Researcher: The target is a DUF1320 domain-containing protein from Desulfurobacteriaceae.

Target sequence: MTEFISIEDFEDSPVSVDEKAIERGNLYAERVLSKLGIPSSQFSQLKDNPHLKELARTYALYVTVIDYYTGDGNESEYNEKVKAYKELLKNIESSITLESLGITTGGTSVGFASFPIRRG

Starting minibinder: QSSEELEEIIVKFMKEMRKKYSKERRGISPELRERIFRLFKEMLNLARKLKSPYALTDIPLLFLMFFDADSEKAAKAIEKMAERKAERLKKKLQ

The predicted pose of the binder on its target:
Amino acid sequence: MTEFISIEDFEDSPVSVDEKAIERGNLYAERVLSKLGIPSSQFSQLKDNPHLKELARTYALYVTVIDYYTGDGNESEYNEKVKAYKELLKNIESSITLESLGITTGGTSVGFASFPIRRG
Amino acid sequence: QSSEELEEIIVKFMKEMRKKYSKERRGISPELRERIFRLFKEMLNLARKLKSPYALTDIPLLFLMFFDADSEKAAKAIEKMAERKAERLKKKLQ
């Protein structure tokens, strides 16, 4: 698993996160890269990318706050907060593209110089 | 560029959450509520000047925690967290 974030990324954060939340944030960032068609062998080359770190960190904080709330919260307000955070994450995720990651796709051909091509 | 796009996302989030919070909440005085909103706006301005993505994404978290506060004690705890965050951001700007 690629470590886009670690505990050092939360030094100034408003809440403490645990290793499980960090792991879930890193996995979420990997899932976004997989959706873009980036092979897992390339993930470590992107570990310092600021957009991916922002996404992974925001996700880790989101799951930390949601897990804390589910114990005693008002269910209607809980659902509204979950929706608000999911929209925030979606908006951040939408800024992550092959272009914003600095990955060239090569005109009309597949950018196989950076990625393996599967037989179809 | 990407910092400007993230800032717009955060501002939209803050506006939407403030509309939902504008309704009266039991146990939290209007004075405390307004102090906390001023701190959030101050943090946004500081994060913008620093061009710090982490400072920007911390704001929605604090906003959500404040929206979740159901007592004066809980809201005051959030105020202290926001004050410490704002002070750290000010020190980074020197």

Modeller: The structures, and every judgement of whether an edit strengthens, weakens or preserves binding, are computed rather than measured.

Researcher: Imagine a binder that differs from the starting design, our baseline, only by Ser3Glu. How would its affinity compare?

Modeller: Predicted affinity is roughly unchanged, so the baseline stays. Neither side chain makes a lasting target contact from this spot in helix 1. Elsewhere, the binder's Arg88 loses its salt bridge to the target's Asp12, at no apparent cost.

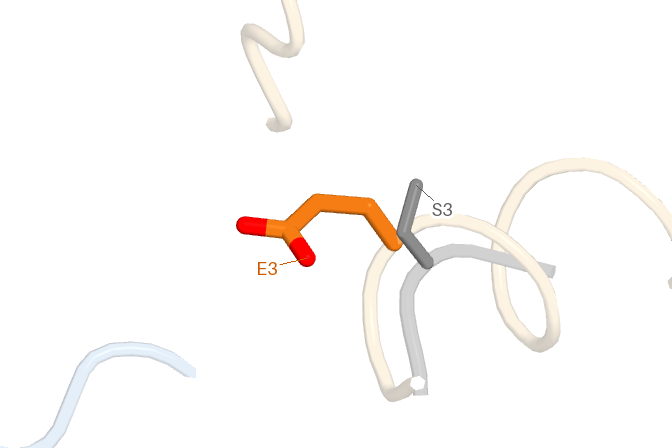
Ser3Glu, with no target residue near enough to draw; close-ups show the old side chain in gray, the new in orange and target residues in blue. Here and below, any dashes link polar atoms that lie close in one sampled model; only those that persist from model to model count as bonds in the text.

Researcher: Does Phe13Thr leave affinity intact?

Modeller: No, predicted affinity drops sharply. In helix 1, phenylalanine lies against the target's Ala84 and Leu88. Threonine keeps Leu88 and hydrogen-bonds to the target's Asn91, but loses Ala84, and some helix 3 contacts go too. A small polar side chain probably cannot replace the ring's hydrophobic coverage.

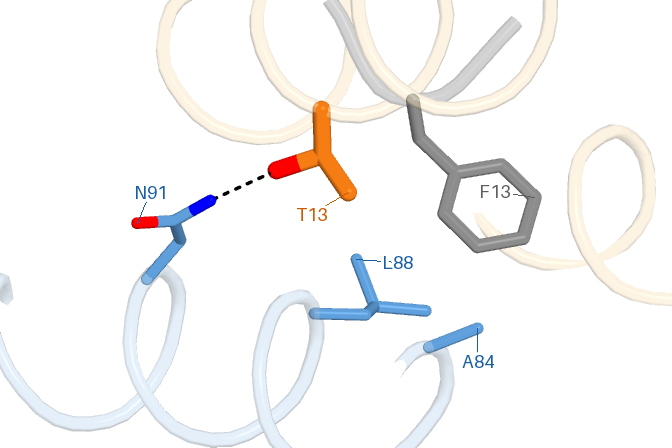
Phe13Thr with the target's Ala84, Leu88 and Asn91.

Researcher: Which binds more tightly, the Tyr54Met variant or the baseline?

Modeller: The baseline, by a wide predicted margin. This helix 3 tyrosine hydrogen-bonds to the target's Asp9 and rests against both Asp9 and Arg57. The variant cannot be placed reliably on the target, perhaps because methionine offers neither the flat ring nor the hydroxyl.

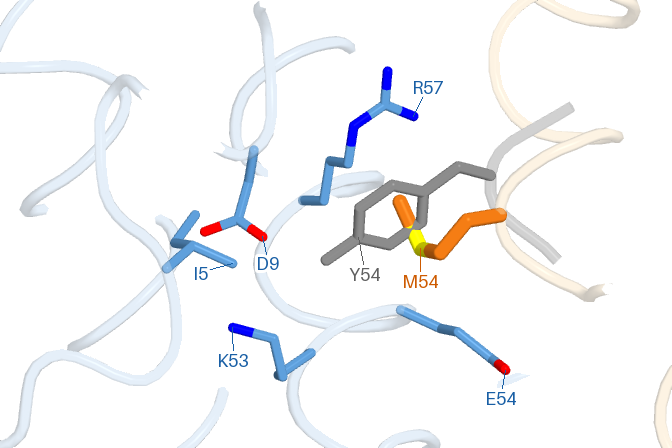
Tyr54Met overlaid on the baseline's pose, with the target's Asp9, Glu54 and Arg57.

Researcher: Would I regret ordering Lys20Arg, Tyr54Glu and Lys92His together?

Modeller: Probably; predicted binding is far worse, with no dependable arrangement of the complex. In the baseline, Lys20 in helix 1 pairs with the target's Glu80, and Lys92 in helix 4 with its Asp12. Glutamate in place of Tyr54 might repel the target's Asp9, but the three edits' effects cannot be separated.

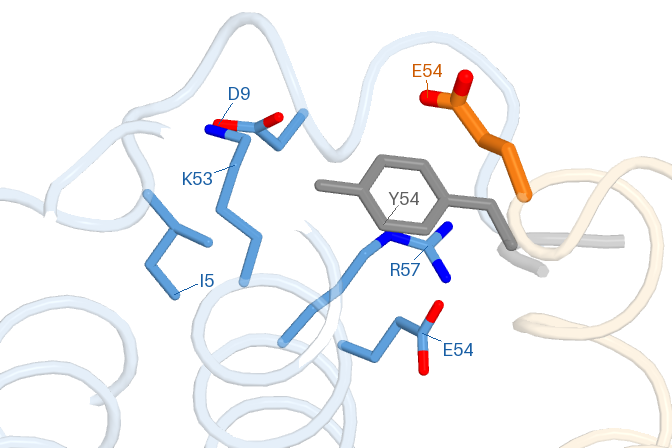
Tyr54Glu overlaid on the baseline's pose, with the target's Asp9, Glu54 and Arg57.

Researcher: Suppose the only edit is Glu5Arg. How does affinity compare?

Modeller: It is predicted to be comparable, and the baseline stays. From helix 1, glutamate only grazes the target's Ser95, while arginine settles against it. The binder's Thr57 gains a hydrogen bond to the target's Arg57, but Lys20 loses its salt bridge. This position seems to tolerate either charge.

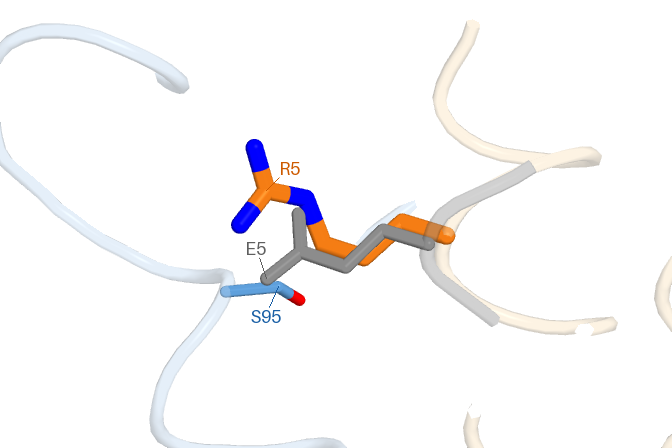
Glu5Arg with the target's Ser95.

Researcher: Is affinity preserved with Leu6Ala?

Modeller: No, it falls steeply in the prediction. Leucine reaches from helix 1 to the target's Ile92, whereas alanine holds no contact. The binder's Phe13 also loses the target's Leu88, suggesting that leucine helps seat the whole helix.

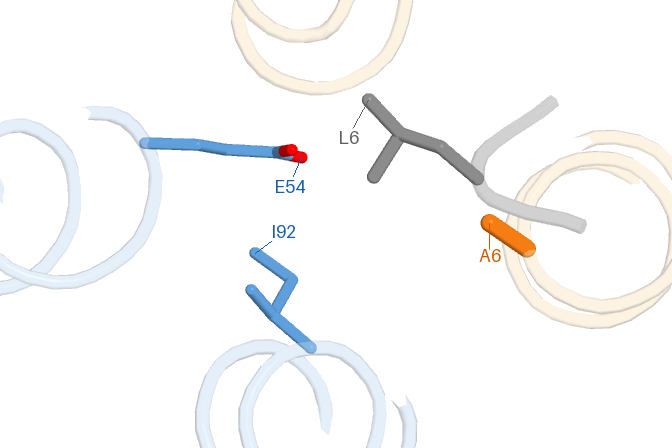
Leu6Ala with the target's Glu54 and Ile92.

Researcher: Between Tyr54Ser and the baseline, which binds more tightly?

Modeller: The baseline is predicted to be far tighter, and the variant's placement is uncertain. Serine has a hydroxyl, but is probably too short to deliver it to the target's Asp9 or cover Arg57 as tyrosine does.

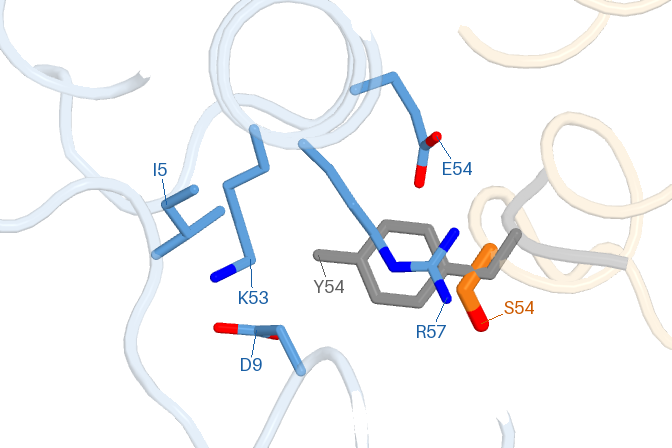
Tyr54Ser overlaid on the baseline's pose, with the target's Asp9, Glu54 and Arg57.

Researcher: Is Glu16Gln with Pro53Trp and Arg88Gln an order I'd regret?

Modeller: Probably, as expected binding is much weaker. Gln16 removes a like-charge pairing between helix 1 and the target's Glu87. In helix 3, Trp53 keeps proline's contact with the target's Glu54 and adds His51. In helix 4, Gln88 still touches the target's Asp12, without the salt bridge. That bridge also vanished harmlessly with Ser3Glu, so these contacts don't explain the drop or single out an edit.

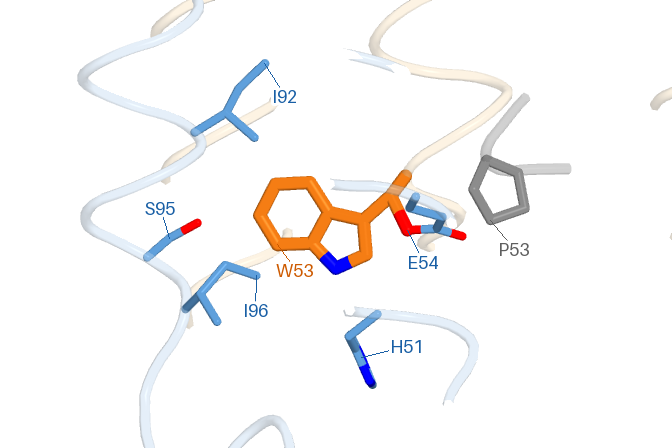
Pro53Trp with the target's His51, Glu54 and Ile92.

Researcher: Picture the baseline with just Asp58Met. Where does its affinity stand?

Modeller: Far lower, by prediction, and no trustworthy binding arrangement emerges. This helix 3 aspartate sits against the target's Pro14 and forms a salt bridge with its Arg57. Methionine is longer and uncharged, so it probably forfeits that pairing and may fit poorly.

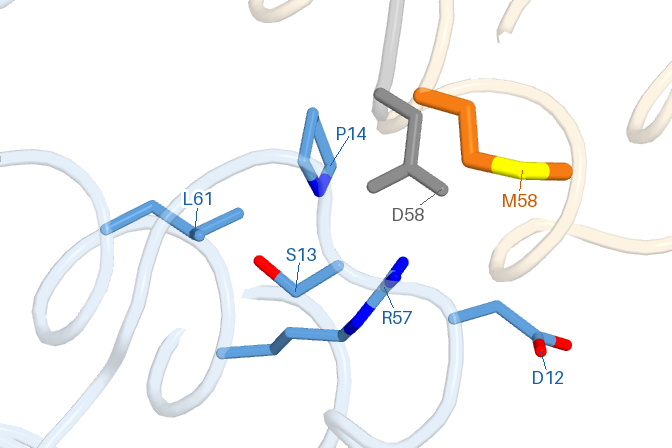
Asp58Met with the target's Ser13, Pro14 and Arg57.

Researcher: Do Lys20Tyr, Tyr54Ile and Leu64Ile together leave affinity intact?

Modeller: No, computed affinity falls heavily, and the binder's position becomes unclear. The edits remove the charge that pairs with the target's Glu80 and the hydroxyl that bonds to its Asp9. They also reshape the helix 3 leucine lying against the target's Val65, Lys81 and Tyr85. Losing Tyr54 could be enough, but this trial doesn't isolate it.

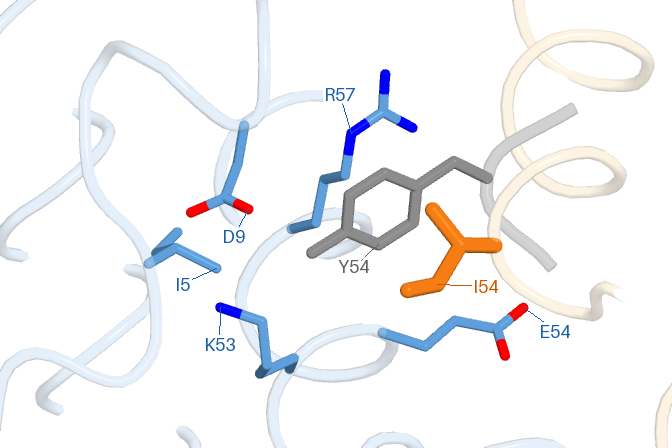
Tyr54Ile with the target's Asp9, Glu54 and Arg57.

Researcher: Compare Tyr54Thr with the baseline. Which holds the target more tightly?

Modeller: The baseline, by a large computed margin; the variant has no convincing docked position. Like serine, threonine keeps a hydroxyl on a short side chain. Tyrosine's fit against the target's Asp9 and Arg57 seems to depend on its reach and ring.

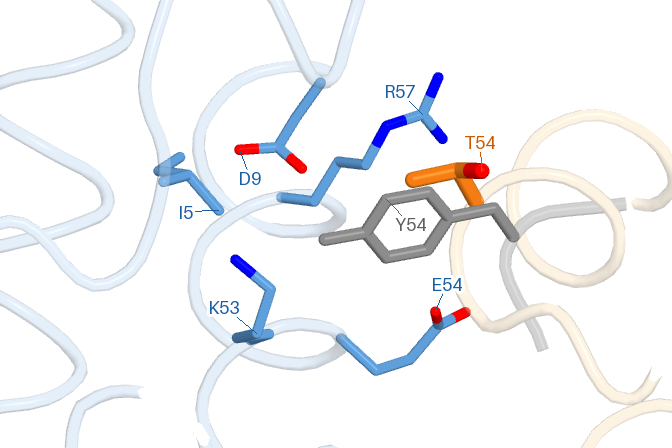
Tyr54Thr with the target's Asp9, Glu54 and Arg57.

Researcher: Would I regret Leu6Val?

Modeller: Probably; modelled binding gets much worse. Valine loses the target's Ile92 and merely brushes its Glu54, which the binder's Pro53 no longer touches. Taken with alanine, this suggests that being hydrophobic isn't enough here without leucine's length.

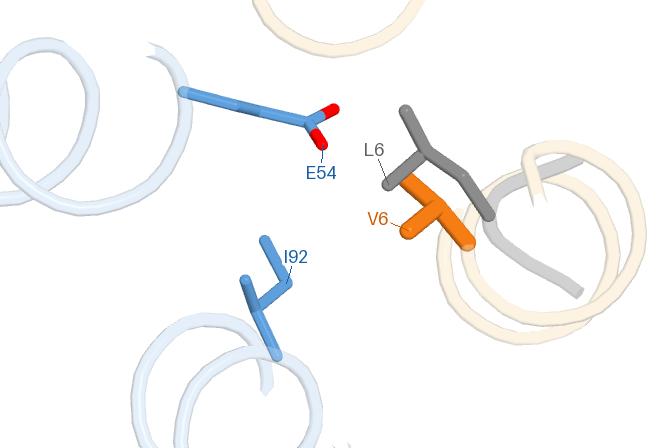
Leu6Val with the target's Glu54 and Ile92.

Researcher: Imagine Pro60Ala, Asp68Leu and Asp70Lys together. How would affinity compare?

Modeller: Predicted affinity is far higher, and this becomes the baseline. In helix 3, Ala60 only skims the target's Leu88, which proline lay against, but alanine generally suits a helix better. Asp68 touched the target's Tyr69 and formed a salt bridge with its Lys81; Leu68 instead rests against that lysine. In the following loop, Asp70 had no lasting partner, while Lys70 forms a salt bridge with the target's Glu77. Shedding two negative charges may suit this acidic neighbourhood, though no edit can be credited alone.

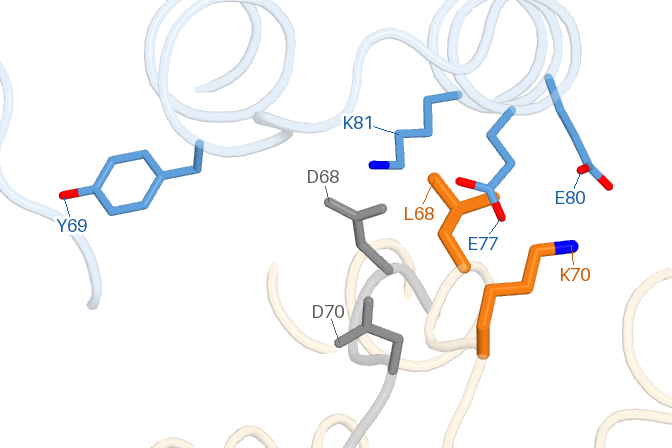
Asp68Leu and Asp70Lys with the target's Tyr69, Glu77, Glu80 and Lys81.

Researcher: On this baseline, does Tyr54Thr leave affinity intact?

Modeller: No, predicted affinity again drops sharply, though this time the contacts can be read. Threonine keeps tyrosine's contact and backbone hydrogen bond with the target's Arg57, and hydrogen-bonds to its Glu54, but loses Asp9 entirely. That supports the inference that reaching Asp9 matters.

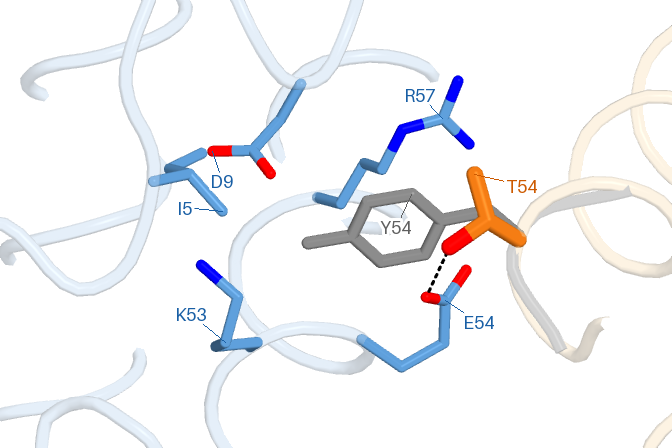
Tyr54Thr with the target's Asp9, Glu54 and Arg57.

Researcher: Which binds more tightly, the Leu61Ala variant or the baseline?

Modeller: The variant is predicted to be clearly tighter, and becomes the baseline. This helix 3 leucine touches the target's Val15, Leu61, Val65 and Tyr85; alanine keeps only the target's Leu61. Helix 1 loses contact with the target's His51, but the binder's Ile9 gains the target's Leu88, and its Tyr21 hydrogen-bonds to the backbone of the target's Glu80. The smaller side chain may let the helices settle more snugly.

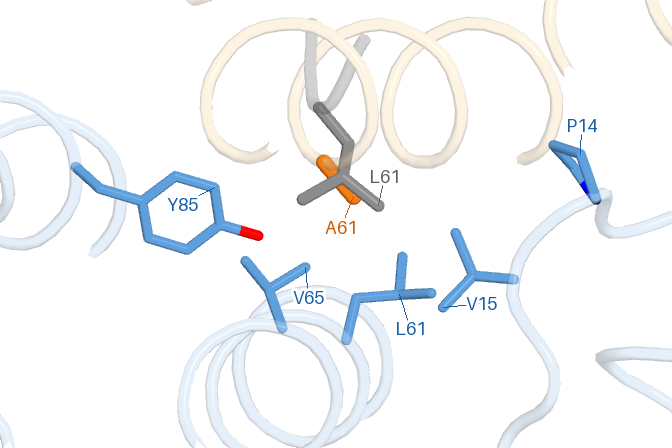
Leu61Ala with the target's Val15, Leu61, Val65 and Tyr85.

Researcher: Is Ala61Asp something I'd regret ordering?

Modeller: Probably; predicted binding is far weaker. Aspartate trades alanine's contact with the target's Leu61 for a hydrogen bond to its Tyr85, which probably cannot repay burying a charge among hydrophobic residues. The binder's Ile9, Phe13 and Met17 also lose the target's Leu88, Tyr85 and Ala84, respectively.

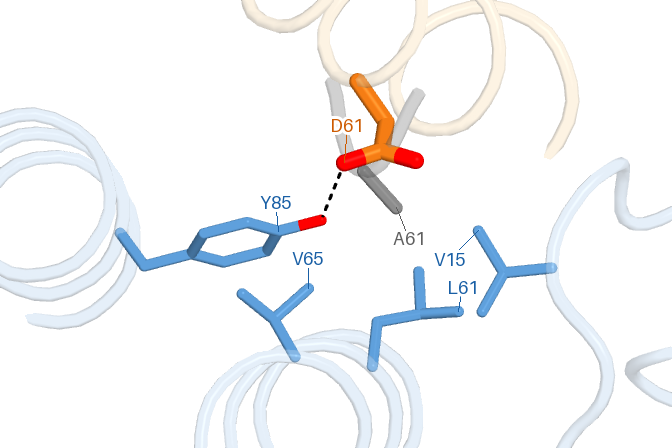
Ala61Asp with the target's Val15, Leu61, Val65 and Tyr85.

Researcher: Take a version with Phe13Glu, Asp58Glu and Lys70Glu. How does its affinity compare?

Modeller: It is expected to be much lower, with no reliable model of the complex. Glu13 replaces a ring covering the target's Ala84, Tyr85 and Leu88 with a charge. Glu58 lengthens a side chain fitted to the target's Ser13, Pro14 and Arg57. Glu70 reverses the charge that paired with the target's Glu77. Any of these could contribute.

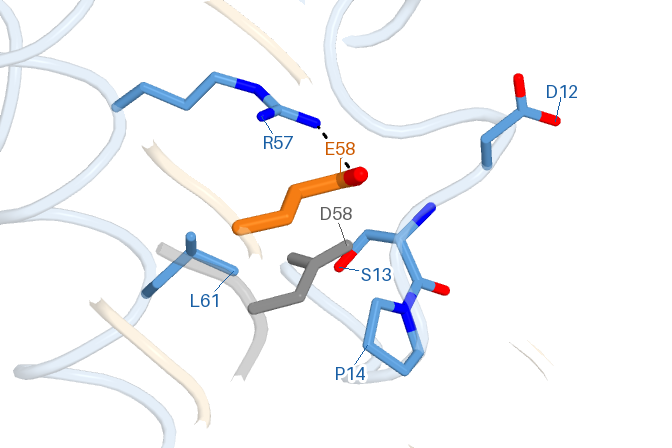
Asp58Glu with the target's Ser13, Pro14 and Arg57.

Researcher: Which design comes out best overall?

Modeller: The one carrying Pro60Ala, Leu61Ala, Asp68Leu and Asp70Lys. It is predicted to bind far better than the start, with a confidently modelled interface.

Final sequence: QSSEELEEIIVKFMKEMRKKYSKERRGISPELRERIFRLFKEMLNLARKLKSPYALTDIAALFLMFFLAKSEKAAKAIEKMAERKAERLKKKLQ

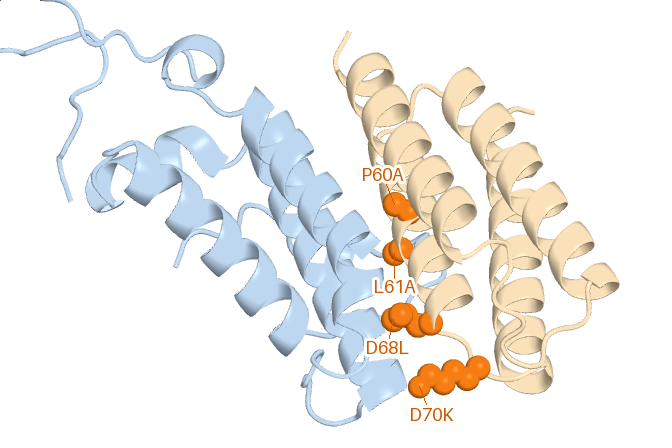
The whole final complex, with the target in pale blue, the binder in pale orange and side chains that differ from the start as orange spheres.

Researcher: What does this target want from a binder?

Modeller: The predictions favor substantial hydrophobic side chains on helix 1: Leu6 reaching the target's Ile92, and Phe13 covering its Ala84, Tyr85 and Leu88. On helix 3, they favor Tyr54 reaching the target's Asp9, and Asp58 pairing with its Arg57. Binder position 61 does best small and nonpolar, facing the target's Leu61.

Ala60, Leu68 and Lys70 are favored as a set, with the leucine against the target's Tyr69, Tyr78 and Lys81, and the lysine paired with its Glu77. Binder positions 3 and 5 appear tolerant.

The predictions argue against shortening the binder's Leu6 or Phe13, swapping Tyr54 for a non-aromatic residue, making position 58 long and uncharged, or burying an acid at 61. A new hydrogen bond does not appear to make up for disrupting the fit at these positions.